# Substitutions in a minibinder against a DUF5615 domain-containing protein

The target is a DUF5615 domain-containing protein from Nitrososphaerota.

Target sequence: MKKKYMTDAHLSGLAKELKAKGIDCETVHRRMRGNDDSSVKISDPEIVKFLSGKKGLTLITLDSELAEYCAQLHIPCIRVQDIVASYIDLSL

Starting binder sequence: GSYERLRRIWAKAKGQPDNPATREDLRDMVAILRAFVKTGDFSPEEAARMNRVIDRKERAVEQ

Predicted complex (target, then binder):
């Protein structure tokens, strides 16, 4: 069973790089609206509602408030700062 | 140690502390880190140092 990821809008470059490696990852706009138009904002409650209805979908975000919202609702979420700290702090 | 510590840290970061990270999960984590290094505002020297750290950790994961 392959895991799926969704990024917030300003991580579109990260999503593109993950896709190039064969990882199922799209921005919130791509998955929820079917386009790349980030000028139309998607609210945190909308994002969370969408995520709560999806099996195997994990959010990747730099937004600490959105990540905390996900944590309170037991929605799978990776805050990029946490994995950077886990890797870089453990080494340096 | 370090392999098992990485599995626990990753499981917690995913919000799934009772579901330990698989090797596939850890490969995804490495890919996310490399993508972040590549698309972030890091100098070439910073990116190279970060990628060397990631290379070392990837070896530990694959043990």
């Amino acid at each position: 069973m392959k895991k799926k990821y969704m990024t917030d809008a300003h991580l579109s470059g990260l999503a593109k790089e993950l896709k190039a490696k064969g990882i199922d990852c799209e921005t919130v706009h791509r998955r929820m609206r079917g386009n790349d138009d980030s000028s139309v904002k998607i609210s945190d409650p909308e994002i969370v509602k969408f995520l709560s209805g999806k099996k195997g979908l994990t959010l990747i975000t730099l937004d600490s408030e959105l990540a905390e919202y996900c944590a309170q609702l037991h929605i799978p979420c990776i805050r990029v700062q946490d994995i950077v700290a886990s890797y870089i702090d453990l080494s340096l | 140690g370090s392999y098992e510590r990485l599995r626990r840290i990753w499981a917690k970061a995913k919000g799934q502390p009772d579901n330990p990270a698989t090797r596939e999960d850890l490969r995804d984590m490495v890919a996310i880190l490399r993508a972040f290094v590549k698309t972030g505002d890091f100098s070439p020297e910073e990116a190279a140092r970060m990628n060397r750290v990631i290379d070392r950790k990837e070896r530990a994961v694959e043990q």

All structures, and all judgments of whether binding rises, falls or holds, are computed rather than measured.

## Trial 1: G40→Q

In the starting binder, G40→Q raises predicted affinity. Binder G40, in a loop, has no stable contact with the target, whereas glutamine just grazes target L11. So marginal a contact hardly explains the gain. This design becomes the template, the best design so far and the basis for further substitutions.

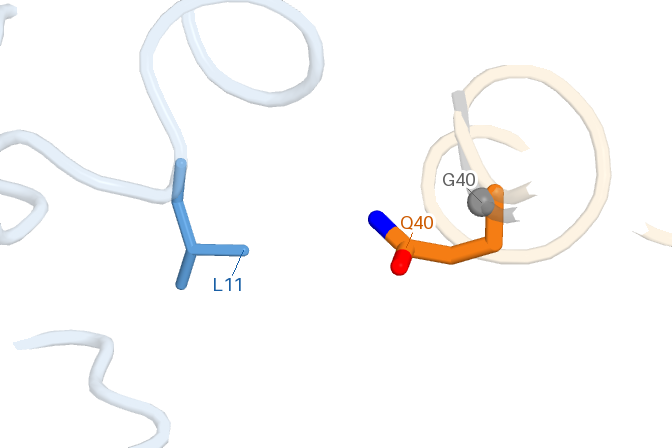
G40→Q and target L11, with the old residue in gray, the new side chain in orange and the target in blue. Here and below, any dashes link polar atoms that lie close in one sampled model; the text goes by what most predictions agree on, which may be fewer bonds.

## Trial 2: L33→F

Once L33→F is introduced, the design is predicted to bind about as tightly as the template. From helix 2, both side chains lie against target I83, V84 and Y87. Nearby contacts are traded: binder V53 gains target Y87 as binder L6 and M29 lose it. The larger ring seems to be accommodated without net benefit, and the template keeps L33.

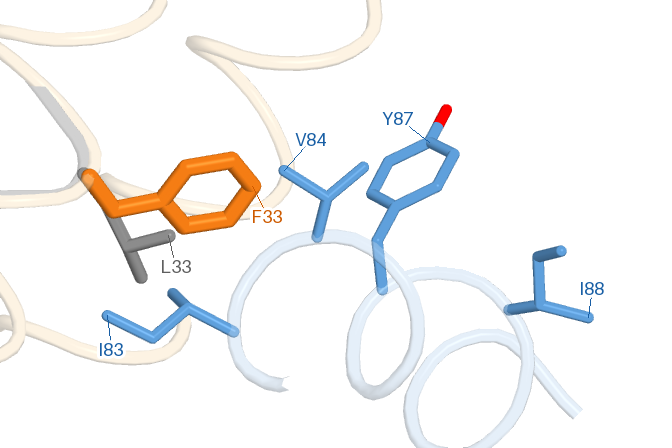
L33→F with target I83, V84, Y87 and I88.

## Trial 3: D25→H, L33→I and T39→R

Modeled together, D25→H, L33→I and T39→R appear to impair binding severely. In the template's helix 2, D25 forms a salt bridge with target K3, L33 meets target I83, V84 and Y87, and T39 rests on target G13. The variant cannot be placed reliably on the target, so its contacts are unknown. Removing the negative charge opposite target K3 is one possible cost. The template is unchanged.

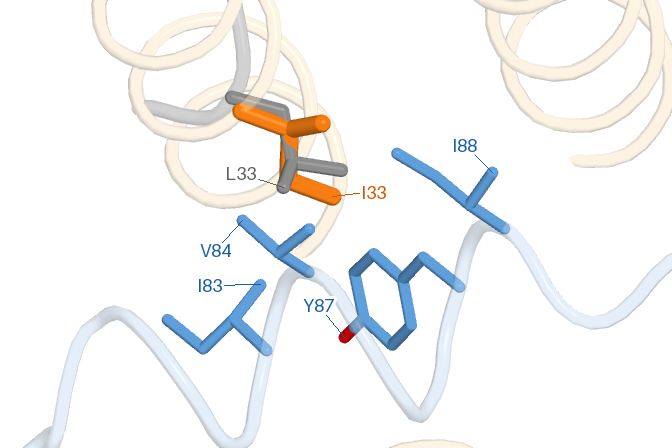
L33→I with target I83, V84, Y87 and I88.

## Trial 4: F36→M

When F36→M is put into the binder, predicted affinity falls sharply. Binder F36, in helix 2, contacts target L14, V80 and V84. Methionine keeps the two valines but exchanges L14 for target I83, and the binder shifts on the target. The flexible chain may be less able to span the two target helices that carry L14 and the valines. The substitution is dropped.

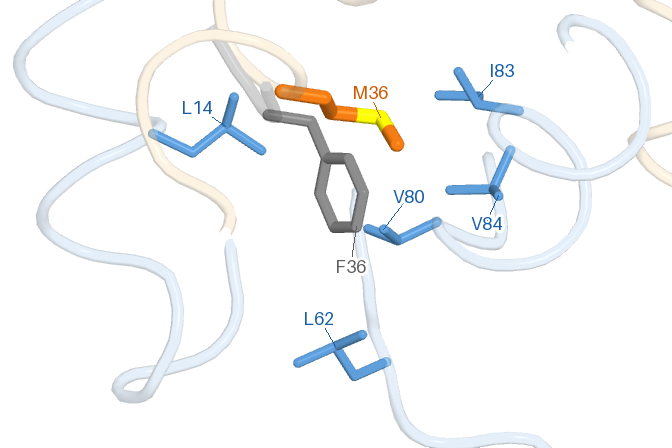
F36→M with target L14, L62, V80, I83 and V84.

## Trial 5: L33→I, F36→Y and T39→E

Against the target, L33→I, F36→Y and T39→E make for a much worse predicted binder. Binder I33 exchanges target V84 for I88. Binder Y36 loses target L14 and brings a hydroxyl to a nonpolar patch. Binder E39 still meets target G13 but places a negative charge near target E17. Altered packing and repulsion may both contribute, and none of the three is kept.

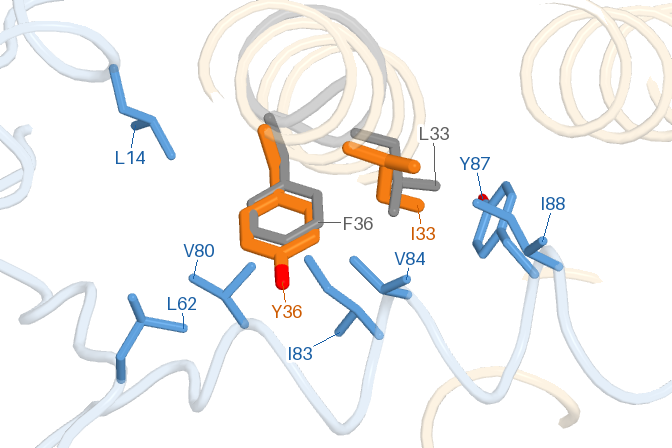
L33→I and F36→Y with target residues including L14, V80, V84 and Y87.

## Trial 6: I9→L, A35→F and M50→F

The combination of I9→L, A35→F and M50→F greatly lowers computed affinity. Binder position 9, in helix 1, loses its hold on target S86, and position 50, in helix 3, loses target I88. Binder A35 sits against target L14 and L18, whereas F35 meets target G13, L14 and E17. The binder also moves, perhaps to make room for the ring, though no single cause is isolated. The template stands.

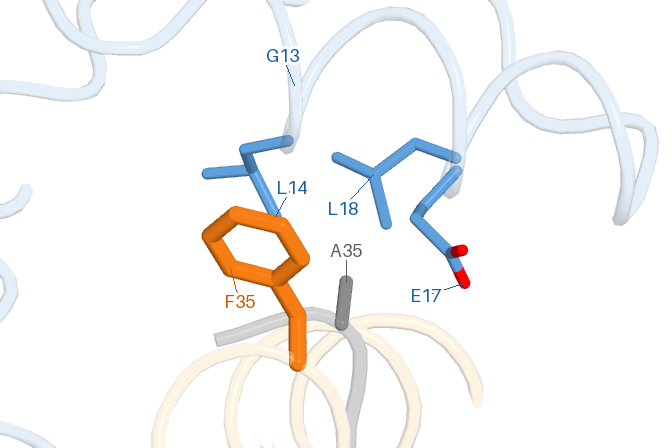
A35→F with target G13, L14, E17 and L18.

## Trial 7: A13→F, I32→M and V53→K

Once A13→F, I32→M and V53→K are introduced, the design is expected to bind far more weakly. In helix 1, F13 presses on target D82 and S86, where alanine only skims the surface. In helix 2, M32 keeps target L18 and I60 but exchanges I83 for Y5 and I78. In helix 3, K53 leaves target I88 for Y87 and S91. Crowding, or a charge at a nonpolar site, may outweigh the new contacts. All three are dropped.

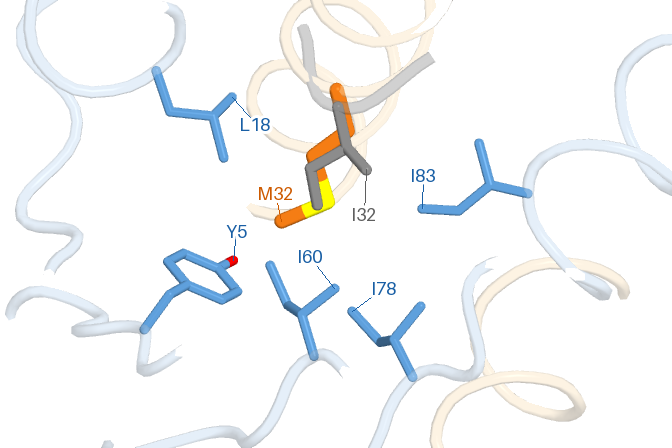
I32→M with target Y5, L18, I60, I78 and I83.

## Trial 8: N19→R, E46→K and M50→L

This trial models N19→R, E46→K and M50→L, which appear to enhance binding. Binder loop position 19 has no lasting target contact before or after. In helix 3, K46 newly brushes target L90, and L50 meets target I88 as methionine does. Elsewhere, binder D28 gains a salt bridge with target K3 and binder K14 reaches target T58, while binder L33 loses target Y87. The benefit may be indirect and cannot be assigned to one substitution. All three enter the template.

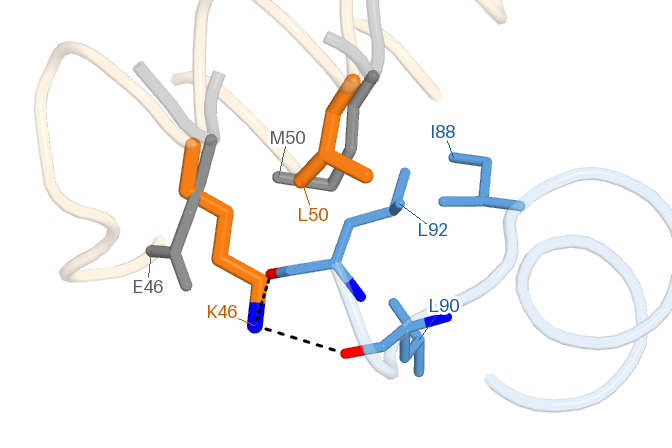
M50→L and E46→K with target I88, L90 and L92.

## Trial 9: L33→G and V53→A

With L33→G and V53→A in the binder, modeled affinity falls. Binder L33 nestles against target I83 and V84, whereas glycine scarcely reaches target I83 and Y87. Binder position 53 moves from target I88 to Y87. Both substitutions remove nonpolar surface, and glycine may also loosen helix 2. Neither is retained.

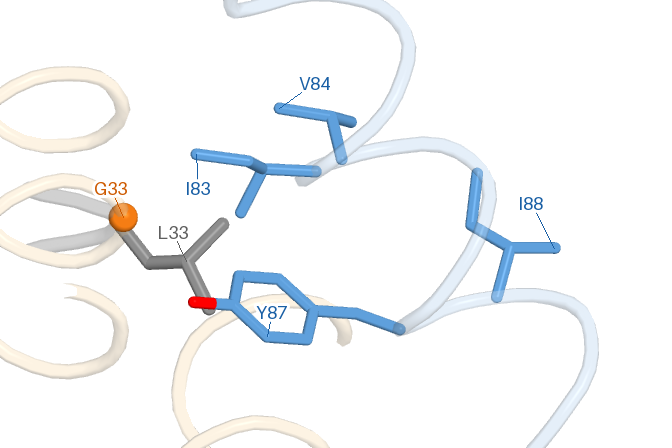
L33→G with target I83, V84, Y87 and I88.

## Trial 10: K57→V

Against the target, K57→V is predicted to make a worse binder. Both residues contact target Y87 from helix 3. Other contacts rearrange, however, and the salt bridge from binder D28 to target K3 is lost. Valine may be a poor substitute because it lacks lysine's reach and amino group. The template keeps K57.

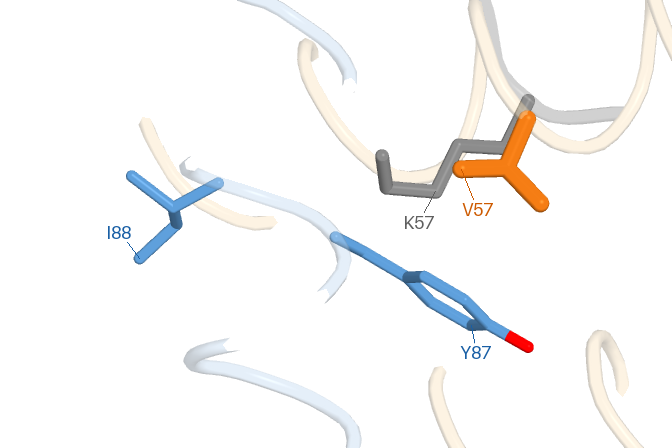
K57→V with target Y87 and I88.

## Trial 11: L6→I

The effect of L6→I is to lower predicted affinity. In helix 1, isoleucine keeps leucine's contact with target Y87 and adds target S86, but binder K14, farther along the helix, loses target T58 and I78. Branching closer to the backbone may alter how this helix lies on the target. The template keeps L6.

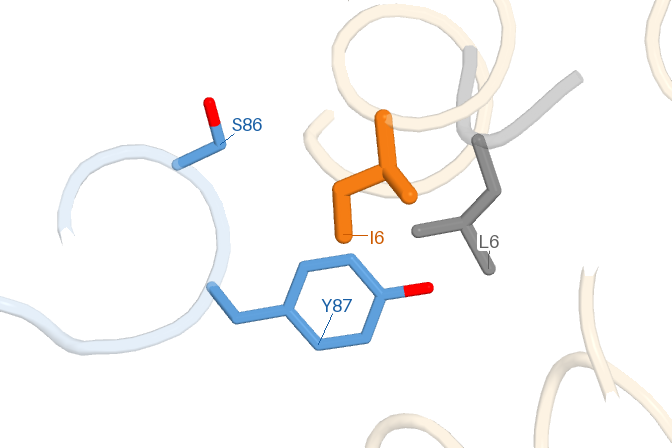
L6→I with target S86 and Y87.

## Trial 12: V53→A

Once V53→A is introduced alone, the design becomes a weaker predicted binder. Alanine still contacts target I88, but binder I32 loses target I83 and binder D28 loses its salt bridge. Valine's extra bulk may help seat the binder. Because this substitution is costly by itself, the loss in trial 9 cannot simply be attributed to glycine. The template keeps V53.

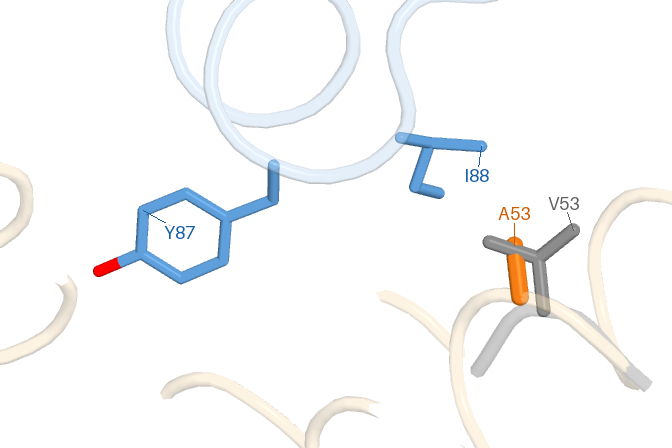
V53→A with target Y87 and I88.

## Trial 13: K57→F

The substitution modeled here is K57→F, and it appears to impair binding. The ring preserves the contact with target Y87, yet binder K14, D28 and I32 lose contacts with target T58, K3 and I83, respectively. Since small and large nonpolar replacements both fare worse, lysine's charge or flexibility probably matters. The template is unchanged.

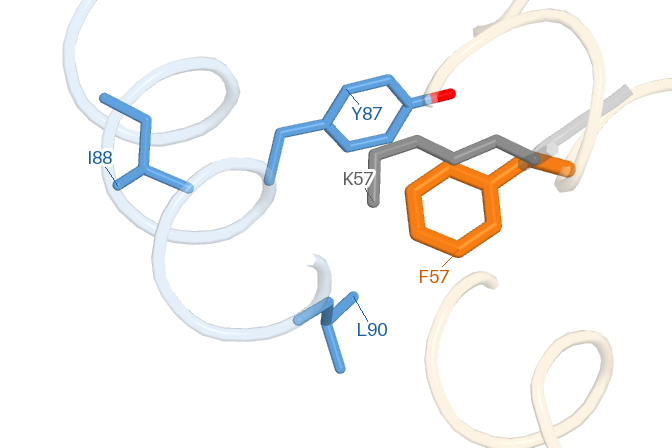
K57→F with target Y87, I88 and L90.

## Trial 14: L6→I and V53→A

When L6→I and V53→A are put in together, computed affinity falls steeply. Binder I6 stays on target Y87, but A53, which reaches target I88 when introduced alone, now has no stable partner. New hydrogen bonds from binder R5 and A13 to the target backbone evidently fail to compensate. The two individual costs seem to compound, and the pair is dropped.

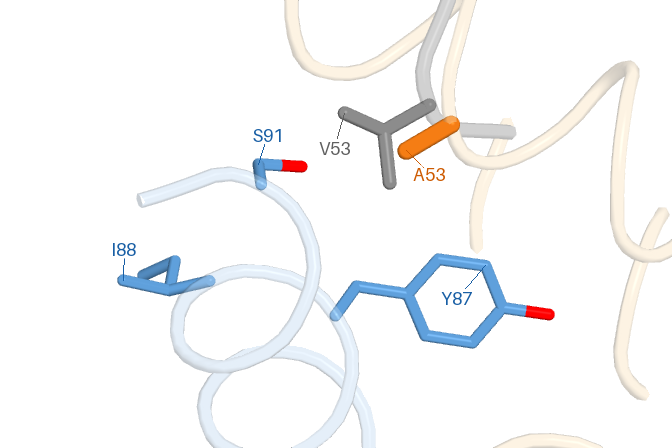
V53→A with target Y87, I88 and S91.

## Trial 15: L6→I, K14→I and M29→E

Together, L6→I, K14→I and M29→E are expected to make a much worse binder. Binder I6 loses target Y87, and I14 gives up target T58 and I78 for a glancing contact with target K3. In helix 2, E29 keeps methionine's contact with target I83 and adds Y87, but a carboxylate is probably costly against this largely nonpolar surface. L6→I is already unfavorable alone, and the shares of the other two are unresolved. None is kept.

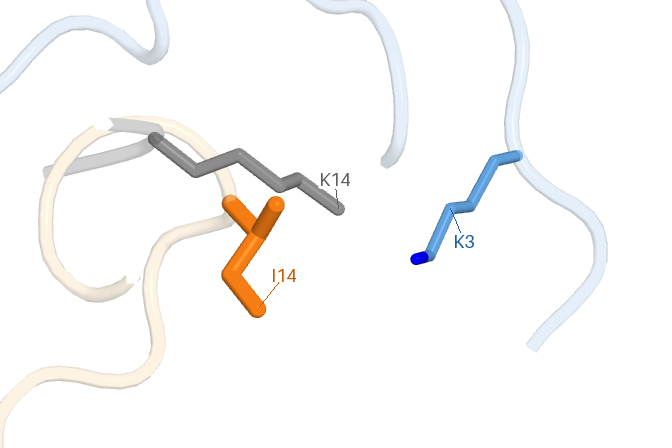
K14→I with target K3, the old binder superposed on the new pose.

## Trial 16: K14→S and F36→I

In this binder, K14→S and F36→I raise predicted affinity. Binder S14 keeps target I78, loses target T58 and forms a backbone-to-backbone hydrogen bond with target C77. Binder I36 contacts target L14, V80 and V84, compared with L14, L62 and V80 for the template's phenylalanine. Binder L6 and W10 also gain backbone hydrogen bonds to target Y87.

Unlike methionine and tyrosine, isoleucine preserves the contact with target L14, suggesting that fit matters more than aromaticity at binder position 36. Neither substitution is tested alone, and both enter the template.

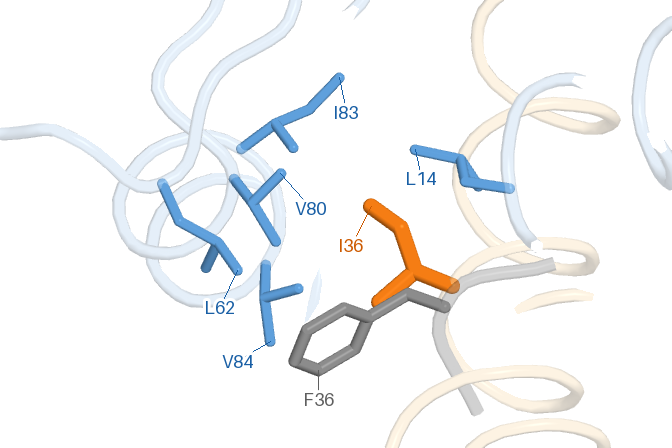
F36→I with target L14, L62, V80, I83 and V84.

## Trial 17: A13→P

Once A13→P is introduced, predicted binding becomes far weaker. Alanine lightly touches target C77, I78, R79 and I83. Proline settles on I78, but the binder shifts, and its L6 and W10 lose their hydrogen bonds to target Y87. Proline lacks a backbone amide hydrogen and probably distorts helix 1. The template keeps A13.

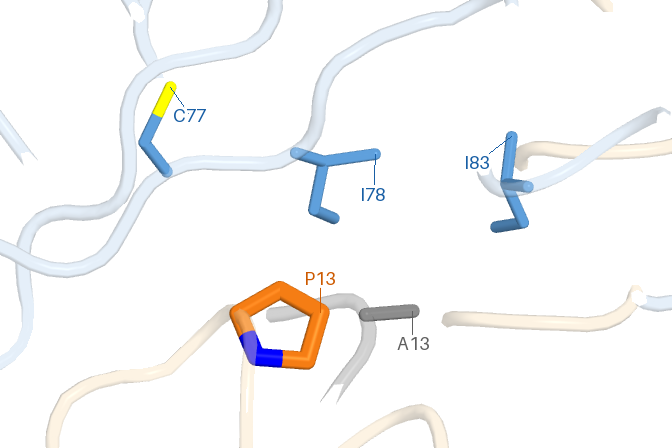
A13→P with target C77, I78 and I83.

## Trial 18: G15→F

The change modeled in this case is G15→F, which appears to impair binding greatly. The binder's loop glycine only brushes target P76 and C77. Phenylalanine lies against target A71 and C77, while binder S14 loses target I78 and binder L33 loses target V84. The loop may depend on glycine's small size or backbone freedom. The substitution is dropped.

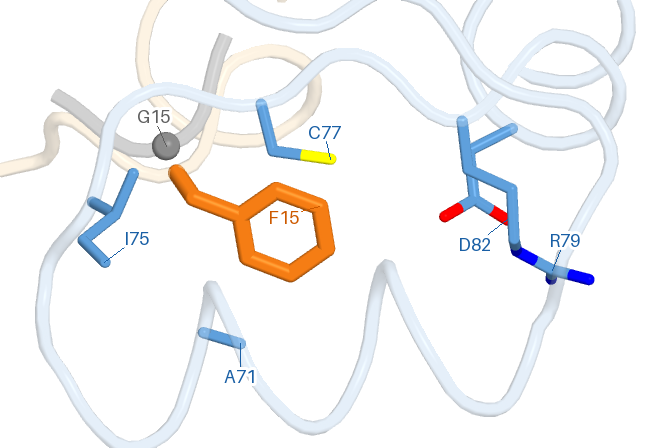
G15→F with target A71, I75, C77, R79 and D82.

## Trial 19: L6→F, D28→V and L50→M

When L6→F, D28→V and L50→M are put into the binder, expected affinity falls sharply. Binder F6 still contacts target Y87, but without the backbone hydrogen bond. In helix 2, V28 meets target Y5 and I23 but cannot replace aspartate's hydrogen bond to Y5. Binder M50 keeps target I88 and adds L90. Binder W10 and S14 also lose their hydrogen bonds, so lost polar contacts plausibly outweigh added packing. The template is retained.

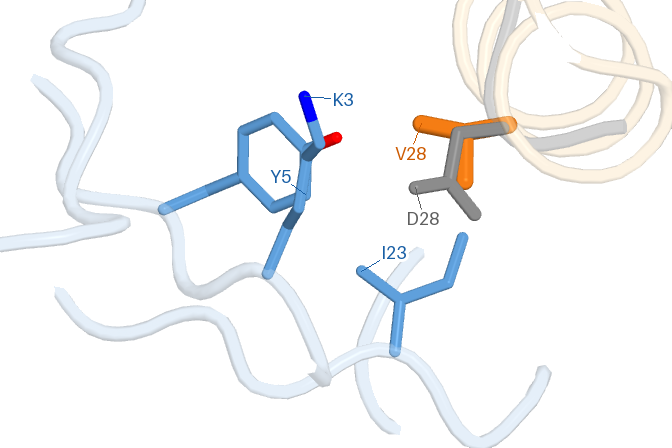
D28→V with target K3, Y5 and I23.

## The resulting design

The best design is that of trial 16, which carries K14→S, N19→R, F36→I, G40→Q, E46→K and M50→L. It is predicted to bind far better than the starting design, and its interface is modeled with confidence.

Final binder sequence: GSYERLRRIWAKASGQPDRPATREDLRDMVAILRAIVKTQDFSPEKAARLNRVIDRKERAVEQ

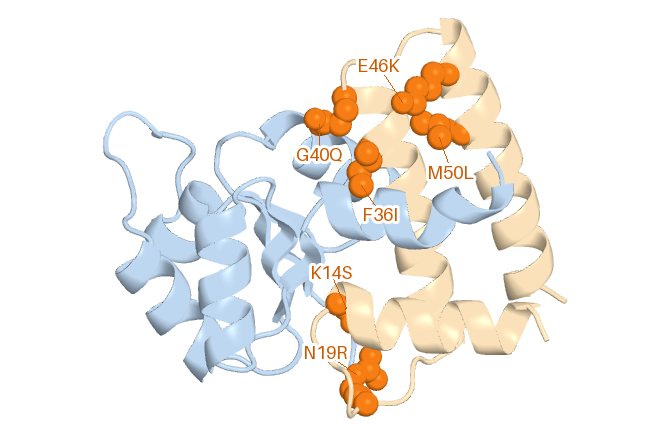
The final complex, with the target in pale blue, the binder in pale orange and side chains that differ from the start as orange spheres.

## What the predictions favor

The predictions favor a nonpolar face on binder helix 2. Binder I32 covers target Y5, L18 and I60, and binder L33 covers target I83, V84 and Y87, a role phenylalanine also fills. Binder position 36 does best with a nonpolar side chain that reaches both target L14 and V80, as isoleucine does. From the flanking helices, binder L6, I9 and W10 supply nonpolar contacts to target I78, I83, S86 and Y87, while binder L50, V53 and I54 gather around target I88.

Polar contacts border this core. Binder D25 pairs with target K3, D28 with target Y5, and K38 with target E17. The binder backbone hydrogen-bonds to target Y87 and C77. Lysine is preferred at binder position 57, where it hydrogen-bonds to the backbone of target Y87.

Single substitutions in the binder argue against isoleucine at position 6, proline at 13, phenylalanine at 15, methionine at 36, alanine at 53 and nonpolar residues at 57. Combined substitutions argue, less conclusively, against bulk at 13 or 35, charge at 29, 39 or 53, and removal of the aspartates at 25 and 28. Across these trials, new contacts often fail to improve predicted binding when established packing or hydrogen bonds are lost along the way.